The target is 3'3'-cGAMP-specific phosphodiesterase 3 from Sphingomonadaceae.

Target sequence: MYQSRHMLFNQKEGTQQARLPDIVDAFSSVLDLSEGQSAGPSIRSSWIAIQLAMARGMKGDPLRDVCCAVLLKELDEYWTGATGVDAPGRRREHPQGSVRENGGESRAGRVVHRRECGSVFAPPSGFSKDVAIALAHLGEHWDGGGLPLGLAGSEIHITARIALLAQIADDVYSTRGREAALAEVRNRAGSWLDPELCVLFEKLSEASGFWEELALDDLPEQFLALLAMMAEEQSV

Starting binder: MSEEEKEFEELEKKGEELYKKGLELIKIIRDMNDPNAKRLTAKFRMQTKMLFTDDPEIKKEAIENLEELIDELKEMAKKKK

Co-folded model of the target and the binder:
């Protein structure tokens, strides 16, 4: 675990920036170590984000940047929860929200706390500028009411806008079901969420099987398989 | 109806047909404990989302990719037998 984190963030002079294959390898290692057998909020949220990006017509490097950003977000949350050690340049989460051992789901509790407090994430060194910017924008809201800069509209990196929508949709879906998730996305369109992405999400959610995919027992395996294919395409 | 609108409707119809065909093939291969079968299934689920684009050139590319993927799914389905 610590070795994987160091390889992702510890760039030598002349070494290429961390790429999707390295991030996928780190994420796969985390899944193996966690022994998690459920899809989990992290996998569902990331799956939604990537599908929304694809439905928007994103491909090539922009699509890989979405994959990198959502995986790095989830890896950072895992590393913080598992070790208590922050990534270089990352602001530490509030201690009361980090680990609670109440019912044994400390990772999920940490994720919920980050959403409520507005995530602040310093860009890691060694990643592409677009990925770093997207990670720095994860707490921004479409109407400018977010953190840390109060950016509005298209000032917010498209990847961060996608990730926020996916996170809210899954959070509500996992607790109150698909109809509540759709209602929440509609309610936040134009405030927290990019209204064009909200329209697209509604169209996507009407597709046969969208919600059933989120409930698949083997979603983690399918997610990793897709990430592996995208990582291989990057090396062309 | 313009020529462009007629072409777009034909693309949507073809995409829906490919999606339905792929779903049937996925049902056949879903229980295979084969990494390639899982990989093709994941690729199919994601590639169908590209069909939601309003850009006709991206939609044409997505359809071509789905046609190739359907051929691969058919080959995988033969292995189950």
């Amino acid at each position: 675990m610590y070795q994987s984190r160091h390889m992702l963030f510890n760039q030598k002079e002349g070494t290429q920036q961390a790429r999707l294959p390295d991030i996928v390898d780190a994420f796969s290692s985390v899944l193996d170590l966690s022994e998690g057998q459920s899809a989990g909020p992290s996998i569902r949220s990331s799956w939604i984000a990537i599908q929304l990006a694809m439905a928007r017509g994103m491909k090539g490097d922009p699509l890989r940047d979405v994959c990198c950003a959502v995986l790095l977000k989830e890896l950072d949350e895992y590393w913080t929860g598992a070790t208590g050690v922050d990534a270089p340049g990352r602001r530490r989460e509030h201690p009361q929200g980090s680990v609670r051992e109440n019912g044994g789901e400390s990772r999920a509790g940490r994720v919920v706390h980050r959403r409520e407090c507005g995530s602040v994430f310093a860009p890691p060194s060694g990643f592409s500028k677009d990925v770093a910017i997207a990670l720095a924008h994860l707490g921004e809201h479409w109407d400018g009411g977010g953190l840390p800069l109060g950016l509005a509209g298209s000032e917010i990196h498209i990847t961060a806008r996608i990730a926020l929508l996916a996170q809210i949709a899954d959070d509500v879906y996992s607790t109150r079901g698909r109809e509540a998730a759709l209602a929440e996305v509609r309610n936040r369109a134009g405030s927290w969420l990019d209204p064009e992405l909200c329209v697209l999400f509604e169209k996507l959610s009407e597709a046969s099987g969208f919600w059933e995919e989120l409930a698949l027992d083997d979603l983690p395996e399918q997610f990793l398989a897709l990430l592996a294919m995208m990582a291989e395409e990057q090396s062309v | 109806m313009s020529e462009e609108e007629k072409e777009f409707e034909e693309l949507e119809k073809k995409g829906e047909e490919l999606y339905k065909k792929g779903l049937e093939l996925i049902k056949i291969i879903r229980d295979m404990n084969d990494p390639n079968a899982k990989r093709l299934t994941a690729k199919f689920r994601m590639q169908t989302k590209m069909l939601f684009t309003d850009d006709p050139e991206i939609k044409k590319e997505a359809i071509e990719n789905l046609e190739e993927l359907i051929d691969e799914l058919k080959e995988m389905a033969k292995k189950k037998k």

Every structure here is computed, and every binding outcome is a prediction from a modelled interface rather than a measurement.

## Design 1

Q: Should K49A+E61K be avoided?

A: Yes, predicted binding drops, so the starting binder remains the running best. Its Lys49 hydrogen-bonds to target Gln51 and forms a salt bridge with Glu213, while its Glu61 pairs with target Lys59. The changes remove one charge and reverse the other. Either could hurt, and no reliable pose emerges.

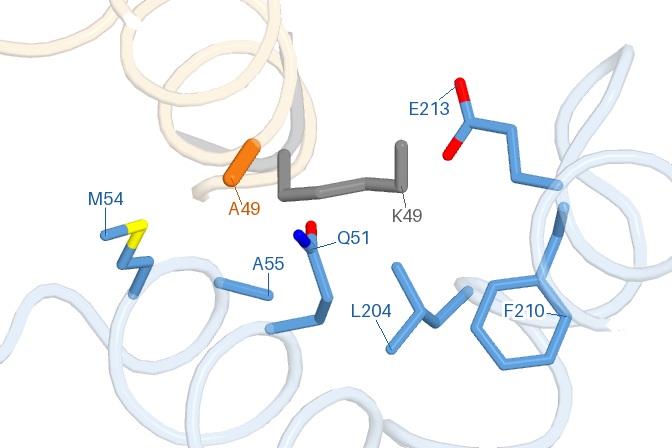
K49A near target Gln51, Leu204 and Glu213, with the old side chain gray, the new one orange and target residues blue. In every panel, a dashed line is a polar contact in that particular model; the text follows the consensus of the predictions, so the two can differ.

## Design 2

Q: Does R39M+F52K reduce the binder's predicted affinity?

A: Yes, it seems to decrease, and the pose becomes uncertain. On the binder's second helix, Arg39 pairs with target Glu232, and Phe52 rests against target Ala55, Lys203, Leu204 and Ala207. Methionine cannot keep the salt bridge, while lysine probably suits that largely nonpolar patch poorly.

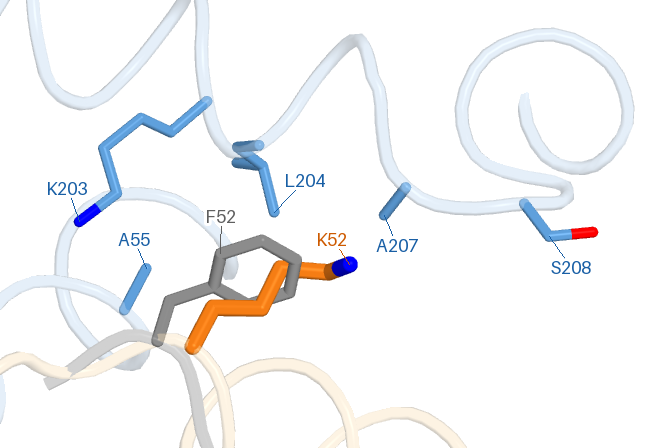
F52K overlaid on the earlier pose, near target Ala55, Lys203 and Leu204.

## Design 3

Q: Say we introduce R30K+M46L. Gain, loss or no real change?

A: A large predicted gain, making this the running best. Binder position 30 has no steady target contact before or after. Leu46 keeps methionine's contacts with target Ile50, Met54 and Leu226, but loses Trp47 and Gln51. A less flexible hydrophobic side chain may settle better here, though neither change is tested alone.

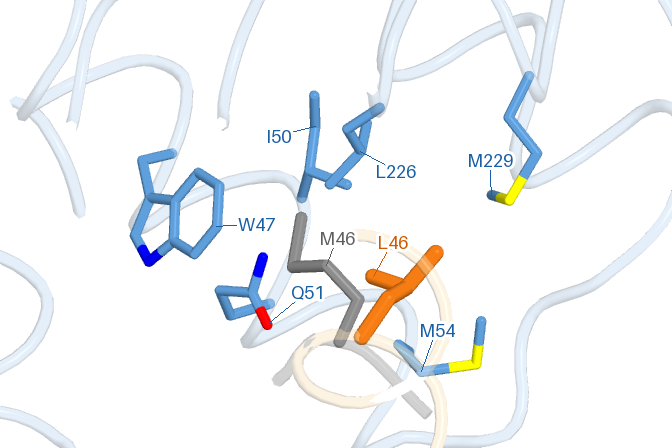
M46L among target Trp47, Ile50, Met54 and Leu226.

## Design 4

Q: After A42E, does predicted binding go down?

A: Yes, sharply, and the running best stays. Binder Ala42 lies against target Ala225 and Leu226. The new pose is unreliable, but burying a carboxylate against these nonpolar residues is likely to be costly.

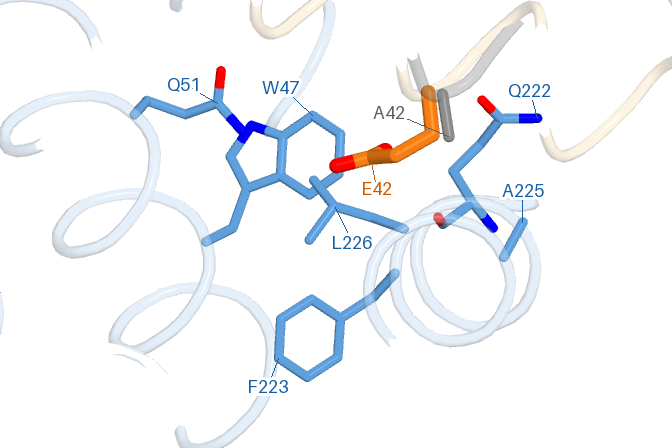
A42E overlaid on the earlier pose, near target Trp47, Ala225 and Leu226.

## Design 5

Q: Is L46A+K49V favourable or unfavourable for binding?

A: Strongly unfavourable in the prediction, with no dependable pose. Alanine probably leaves a gap where binder Leu46 meets target Ile50, Met54 and Leu226. Valine also gives up the salt bridge from binder Lys49 to target Glu213, so the two effects cannot be separated.

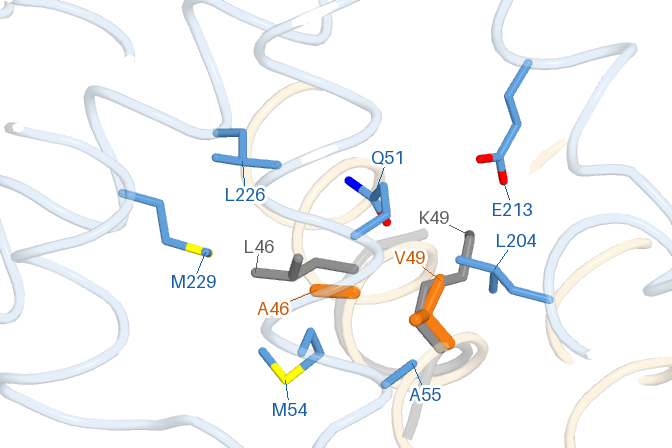
L46A+K49V overlaid on the earlier pose, near target Met54, Glu213 and Leu226.

## Design 6

Q: Should we avoid Y19S?

A: Yes, modelled binding falls. Tyr19, on the binder's first helix, touches target Ser208 and hydrogen-bonds to its backbone. Ser19 makes no steady target contact. It still has a hydroxyl, but is apparently too short to reach that loop.

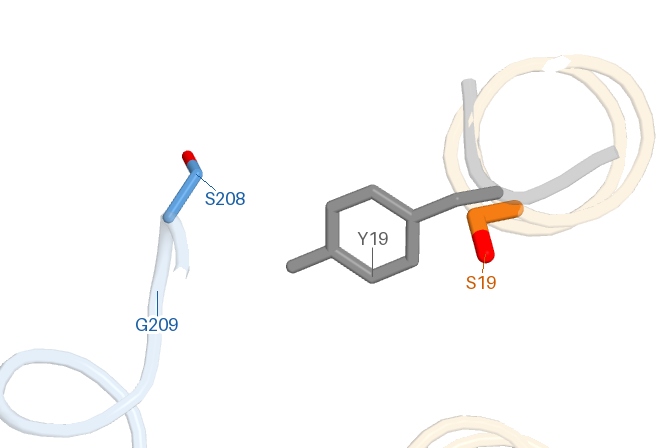
Y19S beside target Ser208 and Gly209.

## Design 7

Q: Does R45Y+L46I lower the expected affinity?

A: Yes, it appears lower than that of the running best. Binder Tyr45 keeps arginine's contacts with target Trp47 and Glu213 and adds Leu216, but cannot form the salt bridge to Glu213. Binder Ile46 trades target Ile50 for Trp47. The lost charge pair or the altered branching could be responsible.

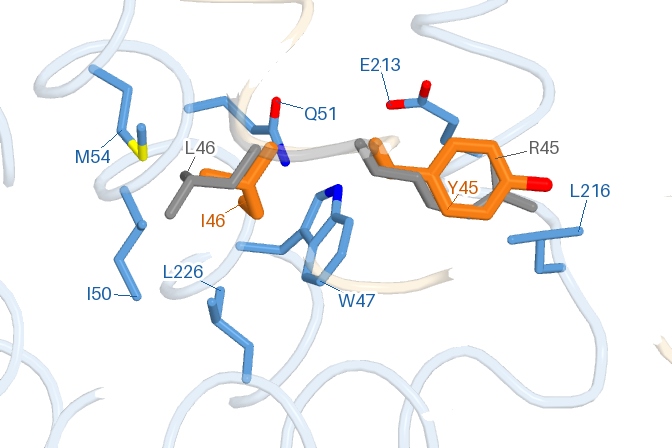
R45Y+L46I near target Trp47, Ile50, Glu213 and Leu216.

## Design 8

Q: Suppose we make Y19F+D54E. Gain, loss or no real change?

A: A large predicted loss, and the binder cannot be placed with confidence. Phenylalanine lacks the hydroxyl that binder Tyr19 offers the backbone of target Ser208. Binder Asp54, in a loop, pairs with target Lys203, and glutamate keeps that charge on a longer arm. The missing hydrogen bond is a plausible cause, but is not isolated.

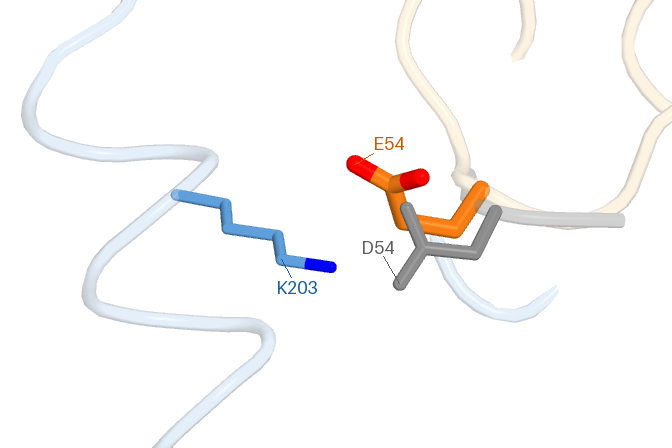
D54E overlaid on the earlier pose, beside target Lys203.

## Design 9

Q: With Y19K+P56L, does modelled binding decline?

A: Yes, steeply, leaving no trustworthy pose. Lysine replaces the ring and hydroxyl through which binder Tyr19 meets target Ser208. Pro56, on the binder's third helix, has no steady target contact, though replacing it could alter the binder's own shape. Design 3 remains the running best.

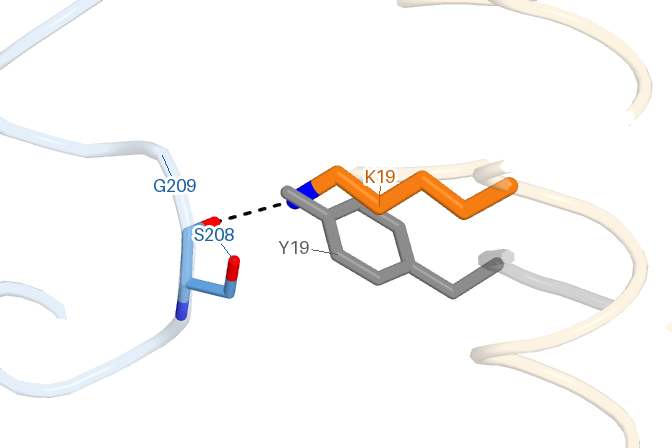
Y19K beside target Ser208 and Gly209.

## Design 10

Q: Is A42L+K43Y favourable or unfavourable?

A: Favourable in the prediction, and it becomes the running best. Binder Leu42 keeps alanine's contacts with target Ala225 and Leu226 and also reaches Trp47 and Met229. Binder Tyr43 keeps lysine's contact with target Met229 and adds His6. The pose shifts, and binder Arg45 exchanges its salt bridge with target Glu213 for a hydrogen bond to Gln222. The pair probably helps by covering more nonpolar surface.

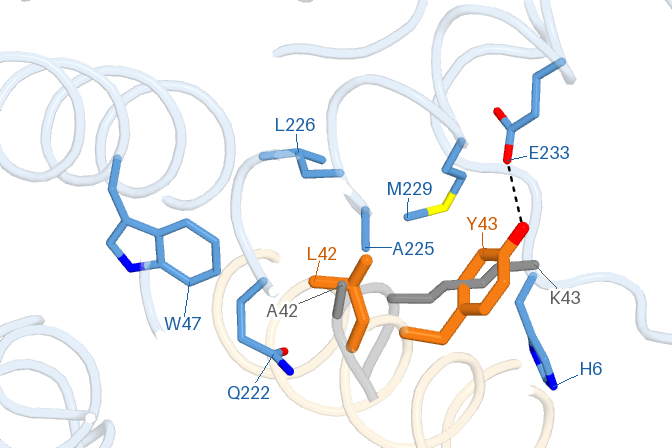
A42L+K43Y near target His6, Trp47, Leu226 and Met229.

## Design 11

Q: Is M50I a change to avoid?

A: Yes, predicted binding drops greatly. Binder Met50 lies across target Met54, Gly57 and Lys59. Isoleucine is also hydrophobic, but is shorter and branches near the backbone, so it may not follow this surface. Without a reliable pose, that remains an inference.

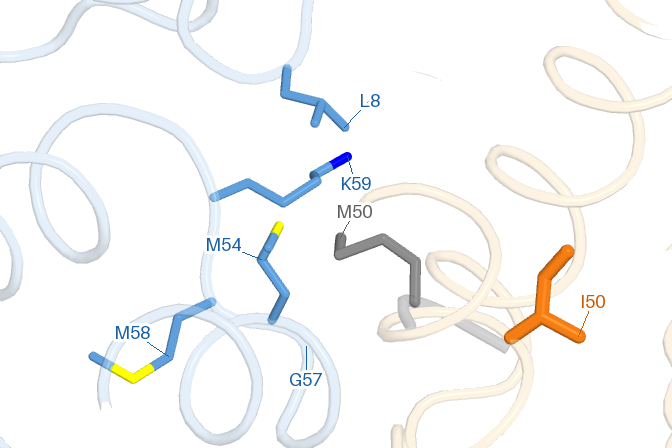
M50I overlaid on the earlier pose, near target Met54, Gly57 and Lys59.

## Design 12

Q: Does K49T reduce the computed affinity?

A: No, it seems to increase, giving a new running best. Binder Thr49 keeps lysine's contacts with target Gln51 and Leu204 and adds Ala55, while losing Ser208 and the salt bridge to Glu213. The pose shifts again: binder Leu42 now meets target Glu213 and Gln222, and binder Lys38 switches from target Glu221 to Asp218. A compact polar residue may let the helix seat better. The salt bridge from position 49 appears dispensable.

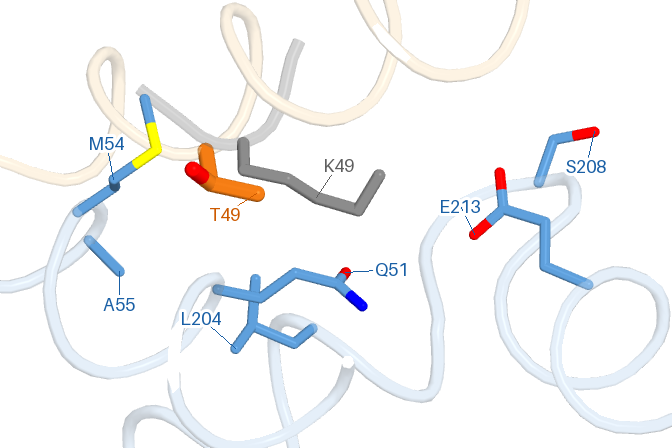
K49T near target Gln51, Ala55, Leu204 and Glu213.

## Design 13

Q: Say we put R39V into the binder. Gain, loss or no real change?

A: A large predicted loss, with an uncertain pose. In the running best, binder Arg39 touches only target Ala225, which hardly explains such a drop. Valine's weaker preference for helices may contribute.

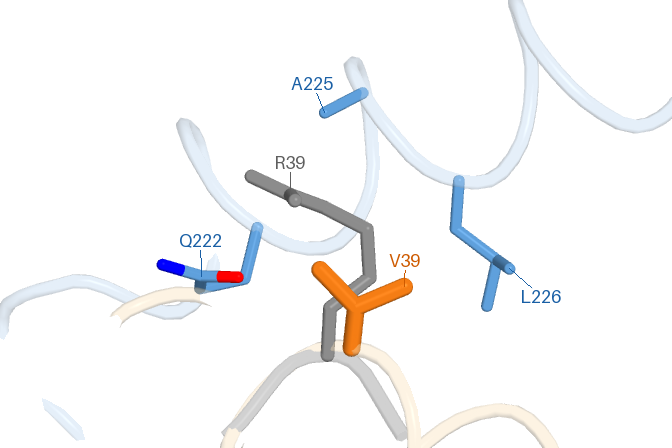
R39V overlaid on the earlier pose, near target Gln222, Ala225 and Leu226.

## Design 14

Q: After L42M+T49V, does expected binding go down?

A: Yes, by a wide margin. Binder Met42 keeps target Trp47 and Gln222, but exchanges Glu213 and Leu219 for Leu226. Binder Val49, similar to threonine in shape but lacking its hydroxyl, trades target Gln51 for Met54. Binder Leu46 also loses target Ile50. Either change could be disturbing the central packing.

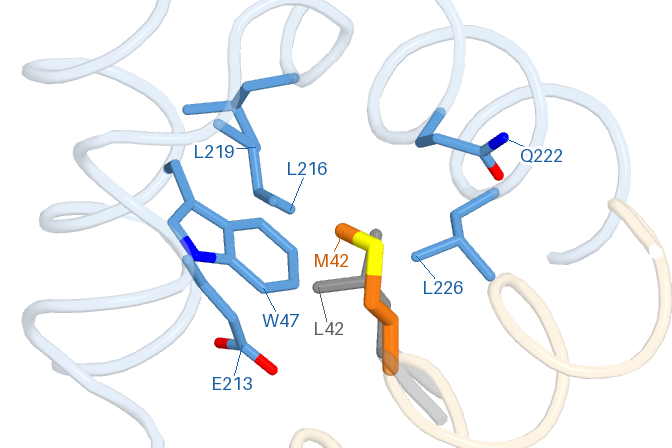
L42M among target Trp47, Glu213, Leu219, Gln222 and Leu226.

## Design 15

Q: Is K38L+F52Y favourable or unfavourable?

A: Strongly unfavourable as modelled, with no convincing pose. Leucine removes the salt bridge from binder Lys38 to target Asp218. Tyrosine adds a hydroxyl where binder Phe52 fits against target Ala55, Lys203 and Leu204, possibly crowding the site. Neither effect is isolated.

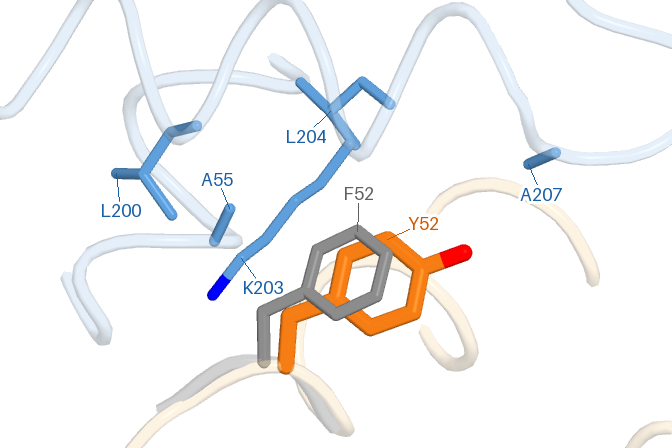
F52Y overlaid on the earlier pose, near target Ala55, Lys203 and Leu204.

## Design 16

Q: Should T49V+T53V be avoided?

A: Yes, predicted binding falls sharply and the pose is unresolved. Binder Thr49 sits against target Gln51, Ala55 and Leu204, while Thr53, in a binder loop, only grazes target Ala55, Arg56 and Gly57. Both lose a hydroxyl. Every design with Val49 fares much worse, which suggests a poor fit, although each carries a second change.

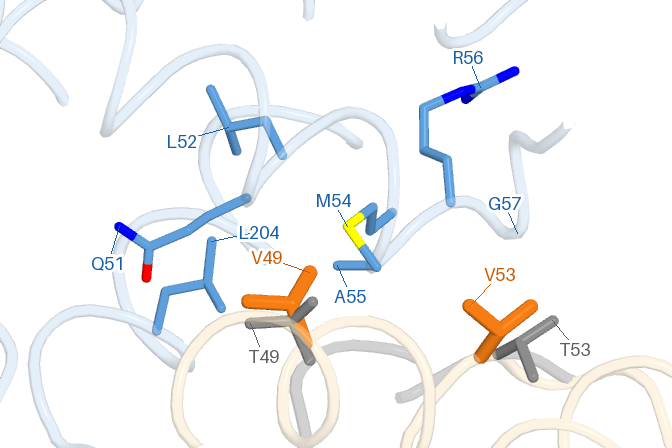
T49V+T53V overlaid on the earlier pose, near target Gln51, Ala55, Arg56 and Leu204.

## What the target wants

Design 12 is the best overall, carrying R30K+A42L+K43Y+M46L+K49T. It is predicted to bind far better than the starting binder, with a confidently modelled interface.

Final binder: MSEEEKEFEELEKKGEELYKKGLELIKIIKDMNDPNAKRLTLYFRLQTTMLFTDDPEIKKEAIENLEELIDELKEMAKKKK

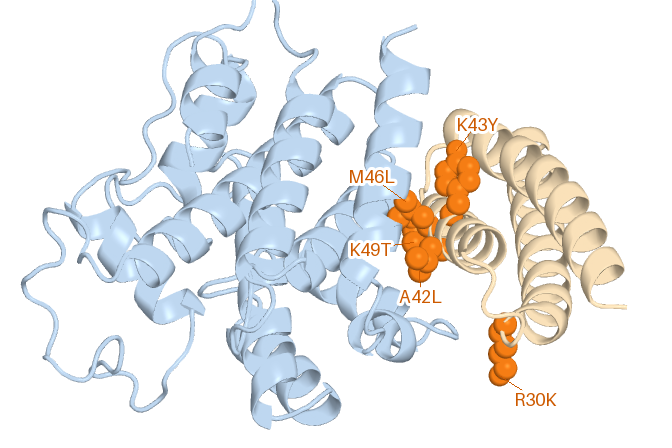
The final complex, with the target pale blue, the binder pale orange and the changed side chains as orange spheres.

The predictions favour a largely hydrophobic face on the binder's second helix. Leu42 and Leu46 flank target Trp47, with Leu46 also reaching Ile50 and Met54, while Tyr43 covers target Leu226, Met229 and Met230. Further along, the binder does best with small, polar Thr49 beside target Gln51, flexible Met50 against target Met54, and Phe52 against target Ala55, Lys203 and Leu204.

Around this core, the predictions favour keeping binder Tyr19 for its hydrogen bond to target Ser208, and Arg39 beside target Ala225. The final model also has salt bridges from binder Lys38, Arg45 and Glu61 to target Asp218, Glu213 and Lys59, respectively, though none of these binder residues is tested alone.

The clearest changes to avoid in the binder are glutamate at 42, serine at 19, isoleucine at 50 and valine at 39, each predicted to weaken binding by itself. Paired changes also argue, less firmly, against valine at 49, alanine or isoleucine at 46, and lysine or tyrosine at 52. In these models, shape seems to matter alongside hydrophobicity, so one nonpolar side chain cannot be assumed to stand in for another.